Q: The target is a DUF3303 domain-containing protein from Geodermatophilus obscurus, or possibly one domain of it: MEYVALLKFRPSLSPQERDAALMRRASWRYPDGVEVATEYWPLSAEYQVVTAVSADSFAPIMEIVFEWNDVFDISVFPAVSAEEGLRVGPEVFGRLPRMQQPAG

The starting design is an 80-residue minibinder: SKKEERRERQREFFEREIAYMEKEVPQMERKIEYVKKEAKKNGLPNDPEVQAELKLLEKQYSIMKEYLADVREFLAKLDS

Modelled complex:
């Protein structure tokens, strides 16, 4: 299954605690069984990390959450790629409206 | 305690994820229902492109339900 995760520093973190999290990230590696598609650190106040990953089971995703939930508020979403989502949807919507036109 | 604080953070995560998915799953169900209804209304319930779209939506719906079940299972383990 594919997942998107959004990570935002908890409001209670001091600047020192944020710096410690950066040091911890530098030495941390994703669990076995996790394939990382991307990880970005947005230059924004809203989210500090955006990552897209895949795994065959939920357990390694929870390892990531439990590792980082002390410093981040974390949201996880099951996901599909844009390529898969776009493959059929636009064609069906275009056909349904045209199929509904009675006076063609 | 640190252990209790960690457990509370984990519970908060699971509860937020469940609340979100409980909103999203019915929306996907309604979307699938809409596509079926419009196809039938237009005399095309078996149109290959409509059926391909339904197959993809049903896959997405199944993924969402599986994720919700996973989160619920982990929350139940946290409480046991």
């Amino acid at each position: 299954m594919e997942y998107v995760a959004l990570l935002k520093f908890r409001p209670s973190l001091s600047p020192q605690e944020r710096d410690a999290a950066l040091m911890r990230r530098a030495s941390w590696r994703y669990p076995d069984g996790v394939e990382v598609a991307t990880e970005y650190w947005p230059l924004s106040a809203e989210y500090q990390v955006v990552t897209a990953v895949s795994a065959d089971s939920f357990a390694p995703i929870m390892e990531i959450v439990f590792e980082w939930n002390d410093v981040f508020d974390i949201s996880v979403f099951p996901a599909v790629s844009a390529e898969e989502g776009l493959r059929v949807g636009p064609e069906v919507f275009g056909r349904l409206p045209r199929m509904q036109q009675p006076a063609g | 305690s640190k252990k209790e604080e960690r457990r509370e953070r984990q519970r908060e995560f699971f509860e937020r994820e469940i609340a979100y998915m409980e909103k999203e799953v019915p929306q996907m169900e309604r979307k699938i229902e809409y596509v079926k209804k419009e196809a039938k209304k237009n005399g095309l319930p078996n149109d290959p492109e409509v059926q391909a779209e339904l197959k993809l939506l049903e896959k997405q719906y199944s993924i969402m339900k599986e994720y919700l079940a996973d989160v619920r299972e982990f929350l139940a383990k946290l409480d046991s």

How does it sit?

A: Every structure and binding effect here is computed, not measured. The binder lays two helices against the target. On the first, F13 and F14 meet a hydrophobic surface around target M62, while R16 and E17 hydrogen-bond to the backbone of a target strand. On the second, Y67, D70, V71 and F74 surround target F58. This is our initial working design.

Q: True or false: D47→N would boost the binder's predicted affinity.

A: False; it stays about level. This loop residue loses its charge and its salt bridge to target R95, suggesting that the bridge contributes little. The working design stands.

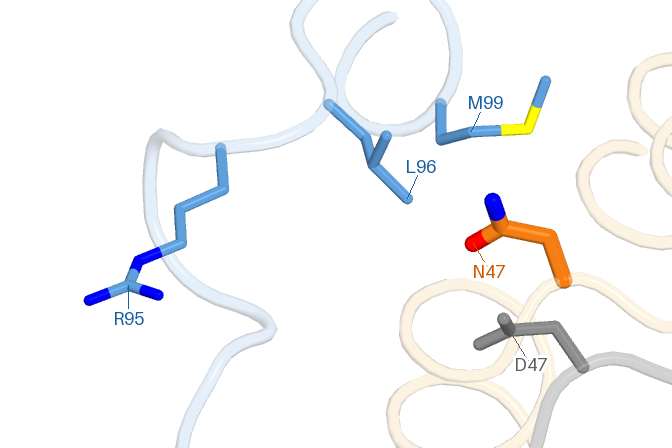
D47→N near target R95, L96 and M99, with the old side chain gray, the new one orange and target residues blue. These views use one predicted model apiece and draw its polar contacts as dashes; the text goes by what most predictions agree on, which may be fewer bonds.

Q: Does the variant with R9→K and E17→D bind more tightly than the working design?

A: No; predicted binding is far weaker, with no reliable pose. In the first helix, R9 lies against target R10, N69 and D70, and E17 hydrogen-bonds to target V76's backbone. Both replacements keep their charge, so reach or shape may matter, though either could be responsible.

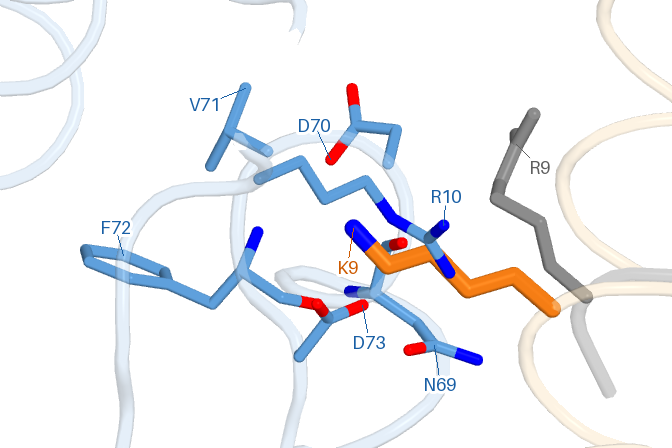
R9→K, overlaid on the earlier pose, near target R10, N69 and D70.

Q: Verdict on R9→H with E66→D?

A: Detrimental, by prediction, and the pose is uncertain. Histidine may not reproduce R9's hydrogen bonding to target N69, and aspartate may fall short of target M1, which binder E66 touches. Their effects can't be separated.

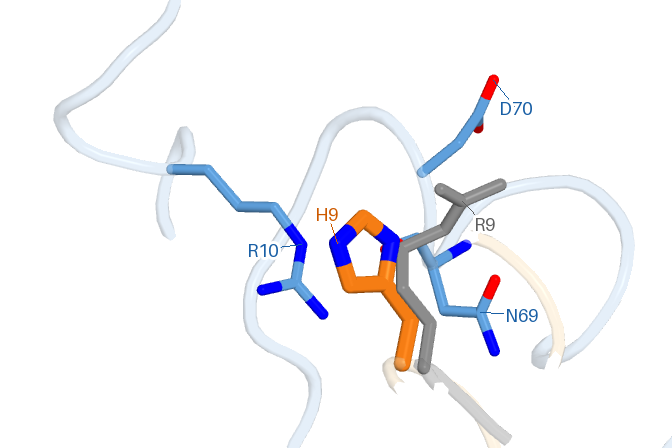
R9→H beside target R10, N69 and D70.

Q: True or false: F13→L would cost the binder some binding.

A: True, a loss is predicted, with no dependable pose. F13 nestles among target M62, V65, I74 and V76. Leucine is also hydrophobic, but probably fits there less well than the flat ring.

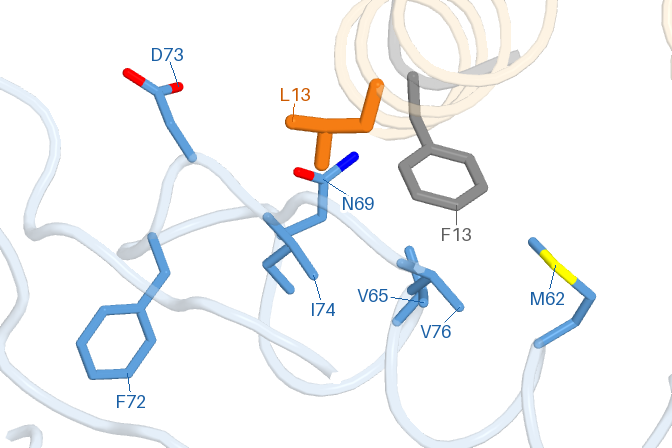
F13→L, overlaid on the earlier pose, among target M62, V65, I74 and V76.

Q: Is binding better after A39→I and Y67→I, or not?

A: Not. It's predicted to be worse, and the placement is unclear. Binder A39 only grazes target L96, whereas Y67 contacts target Y3, F58, V76 and P78 and hydrogen-bonds to V76's backbone. Losing that ring and hydroxyl is the likelier cause, though it isn't isolated.

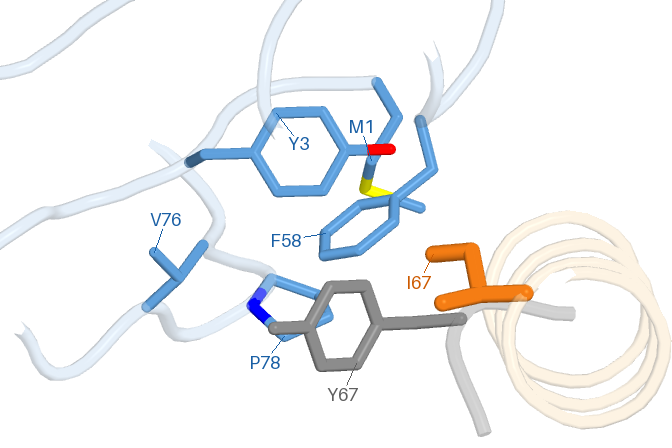
Y67→I near target Y3, F58, V76 and P78.

Q: True or false: E12→F with F13→Y would raise predicted affinity.

A: False; it drops sharply, and no pose is trustworthy. Binder E12 hardly reaches target R10, while tyrosine would bring a polar hydroxyl to F13's hydrophobic site. This pair alone can't assign the blame.

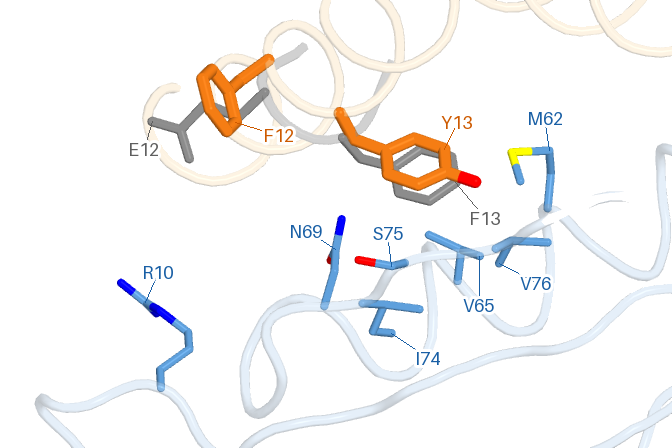
F13→Y and E12→F near target R10, M62, V65 and I74.

Q: Do E38→Y and Q60→H make the binder hold more tightly?

A: No, predicted binding is essentially unchanged. Binder position 38 goes from brushing target L96 to resting on target M99. H60 keeps the contact with target V80 and adds a hydrogen bond to target E84. Losses elsewhere, including a backbone hydrogen bond from binder R9, may offset this. Neither replacement is kept.

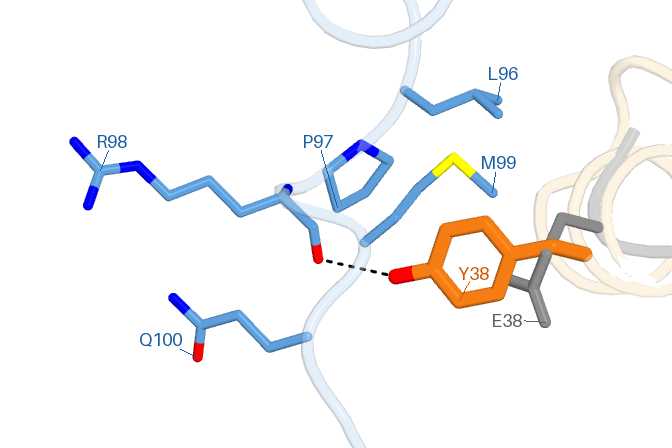
E38→Y near target L96, P97 and M99.

Q: Verdict on E53→D?

A: Predicted to be detrimental, with the pose in doubt. In the second helix, E53 lies against target V88 and V92. Aspartate has one carbon fewer, so it plausibly offers those valines less nonpolar surface.

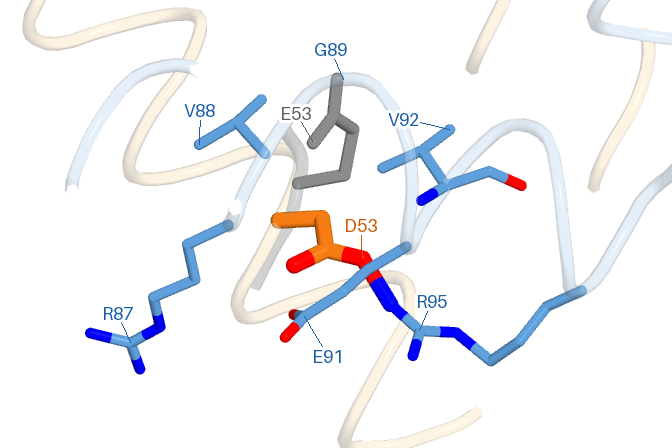
E53→D beside target V88 and V92.

Q: True or false: F13→M with D70→E would cost some binding.

A: True, a large loss is predicted, without a convincing pose. Flexible methionine replaces the rigid ring in the hydrophobic site, and binder D70 lengthens beside target F58. The leucine result makes position 13 the suspect, but both may contribute.

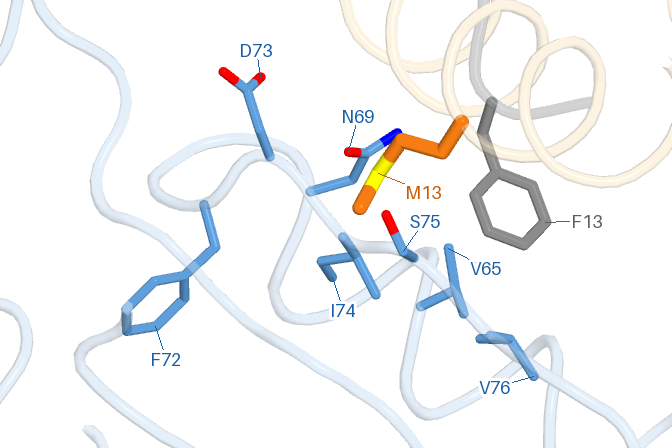
F13→M, overlaid on the earlier pose, near target V65, I74 and V76.

Q: Is binding better after D70→H, or not?

A: Not better; the prediction is about the same. Histidine touches target F58 just as aspartate does, so this second-helix position doesn't appear to need a negative charge. The working design keeps D70.

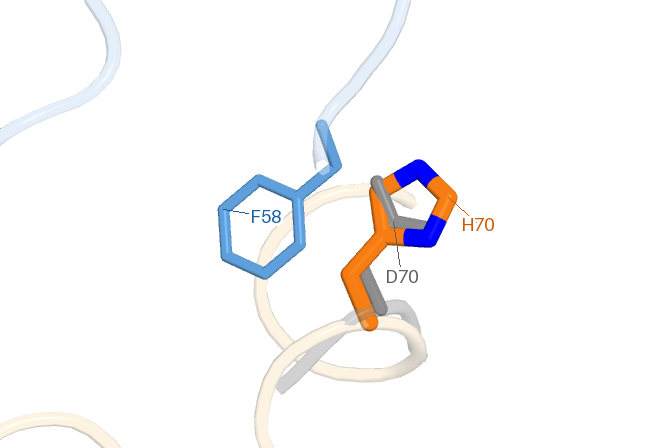
D70→H beside target F58.

Q: True or false: F13→Y alone would boost predicted affinity.

A: False; it falls steeply, and the pose is unreliable. The added hydroxyl is enough without E12→F. Presumably the site by target M62, V65, I74 and V76 lacks room or a polar partner for it.

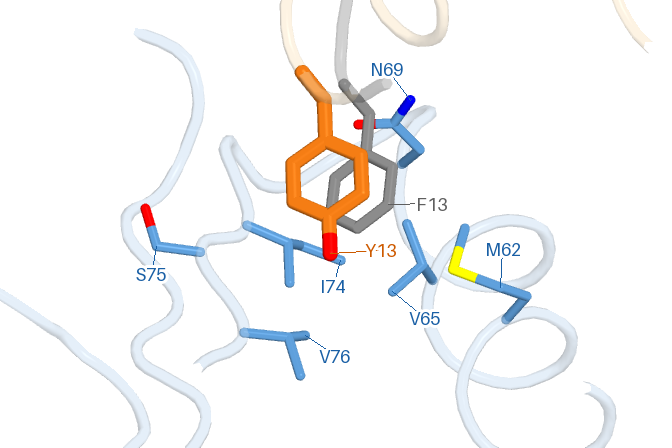
F13→Y among target M62, V65, I74 and V76.

Q: Does the F74→M variant bind more tightly?

A: No; predicted binding is much weaker, with no settled pose. Near the end of the second helix, F74 covers target F58, A59 and M62. Methionine probably can't match that broad aromatic face.

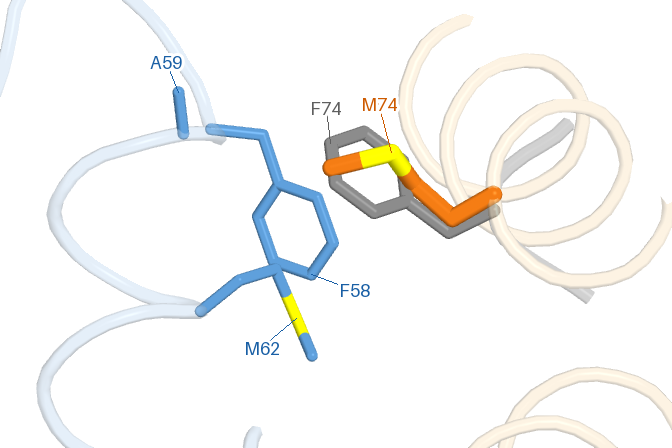
F74→M beside target F58, A59 and M62.

Q: Verdict on Q60→V with I63→V?

A: Strongly detrimental in the prediction, and the placement is uncertain. Binder Q60 touches target V80, and I63 touches target M1. Valine shortens both and suits helices poorly, so lost reach or a less stable helix could explain it.

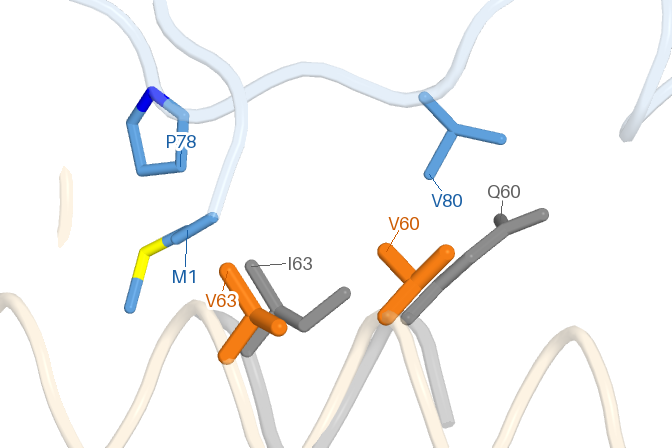
I63→V and Q60→V near target M1, P78 and V80.

Q: True or false: K41→F with I63→E would cost some binding.

A: False; predicted binding is retained. Binder position 41, previously without a lasting contact, meets target R98, and E63 still touches target M1. Binder Q60 gains a hydrogen bond to target E84, while Y67 loses its own to target V76. Position 63 seems to tolerate charge here, but the working design stays unchanged.

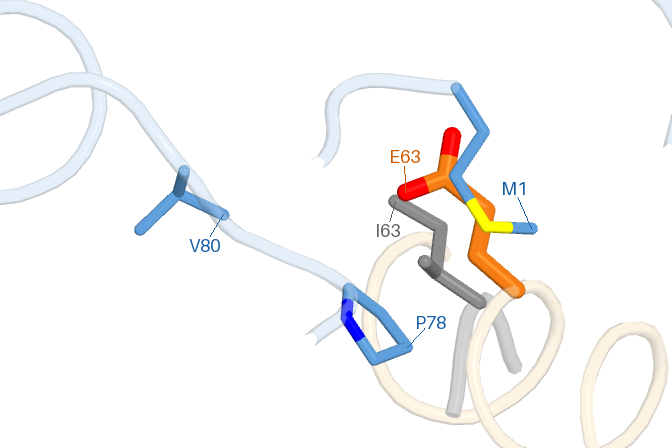
I63→E near target M1, P78 and V80.

Q: Is binding better after Y20→Q and V71→L, or not?

A: Better, yes, by prediction. Binder position 20 gives up its contact with target F77, while L71 stays against target F58. Leucine may fit that ring better, and both new residues favor helices, but the contacts show no clear cause and neither replacement is isolated. Both enter the working design.

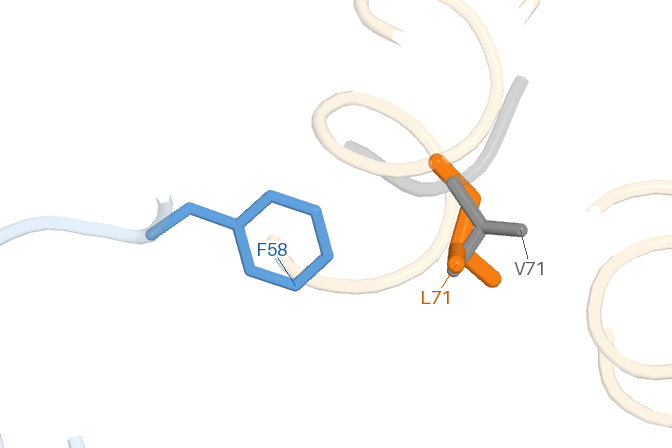
V71→L beside target F58.

Q: True or false: N42→R with E49→K would boost predicted affinity.

A: True, it goes up. Binder position 42, formerly without a stable contact, now lies on target F93. Position 49 loses both a salt bridge to target R95 and a possible repulsion from target E91, and only skims target V92. The pose shifts: binder K31 forms a salt bridge with target E91, and binder Y34 meets target L96 and P97. The gain may come from this rearrangement, and both replacements are carried forward.

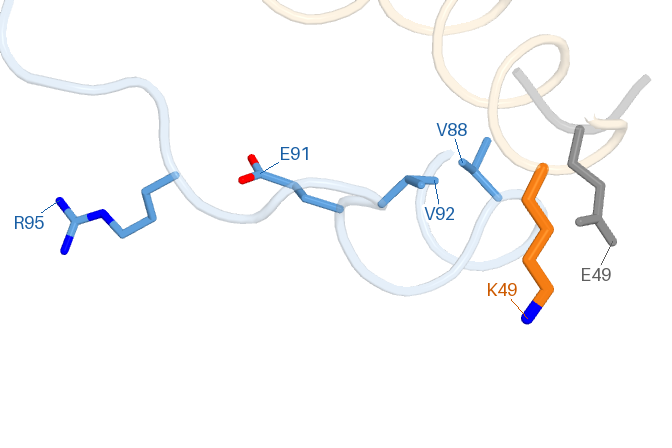
E49→K near target E91, V92 and R95.

Q: Does F13→V bind more tightly than this working design?

A: No; predicted binding is far weaker, with no credible pose. F13 still rests on target M62, V65 and V76, and small, branched valine probably leaves that site underfilled. F13 stays.

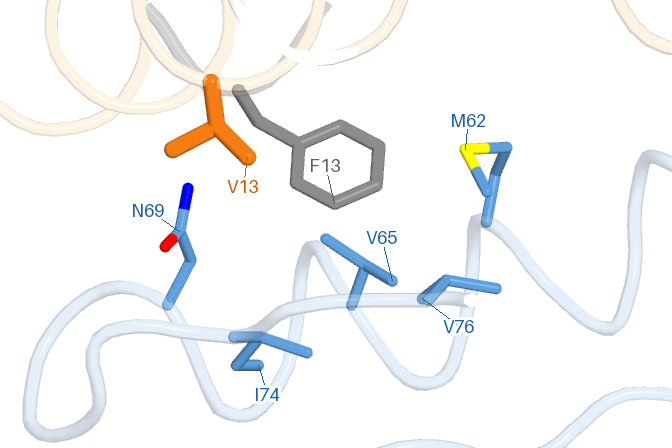
F13→V, overlaid on the earlier pose, near target M62, V65 and V76.

Q: Verdict on L56→F?

A: Beneficial, by prediction. In the second helix, L56 touches target E84 and V88; phenylalanine keeps these and also reaches target V80 and G85. Glycine has no side chain, which plausibly leaves room for the ring. Binder L44 also meets target F93, and Y67 hydrogen-bonds to target V76 again. F56 joins the working design.

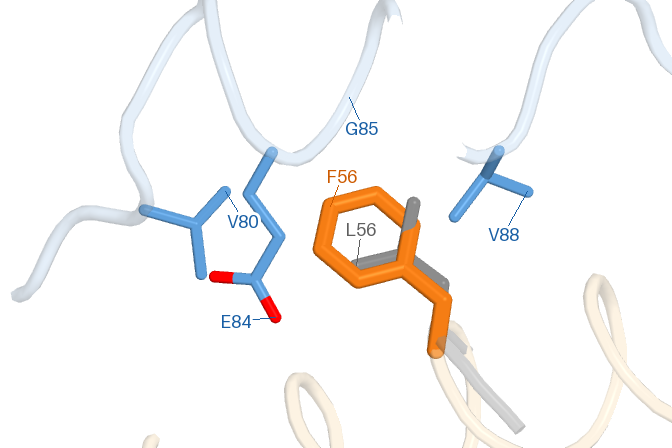
L56→F against target V80, E84, G85 and V88.

Q: Which design is best overall?

A: The one carrying Y20→Q, N42→R, E49→K, L56→F and V71→L. It is predicted to bind far better than the start, with a confidently modelled interface: SKKEERRERQREFFEREIAQMEKEVPQMERKIEYVKKEAKKRGLPNDPKVQAELKFLEKQYSIMKEYLADLREFLAKLDS

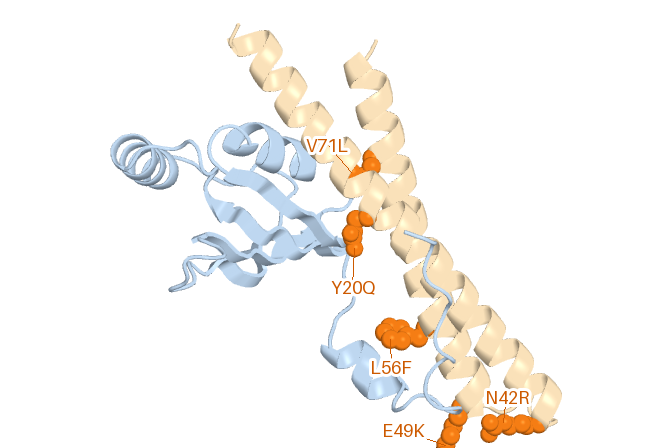
The final complex, with the target pale blue, the binder pale orange and side chains that differ from the start as orange spheres.

Q: What does this target want from a binder?

A: The predictions favor phenylalanine at binder position 13, among target M62, V65, I74 and V76; at 74, over target F58, A59 and M62; and at 56, over target G85 and V88. They also favor keeping binder Y67 and L71 by target F58, R9 by target N69, and E17 along the target's strand, though the evidence for these comes from paired replacements. The pairing of R42 and K49 is favored too, in a pose where the binder gathers around target F93.

The predictions argue against smaller side chains or an added hydroxyl at binder position 13, methionine at 74, aspartate at 53, and valines at 60 and 63 together. Salt bridges to target R95 appear dispensable, while closely fitting hydrophobic surfaces seem to matter most.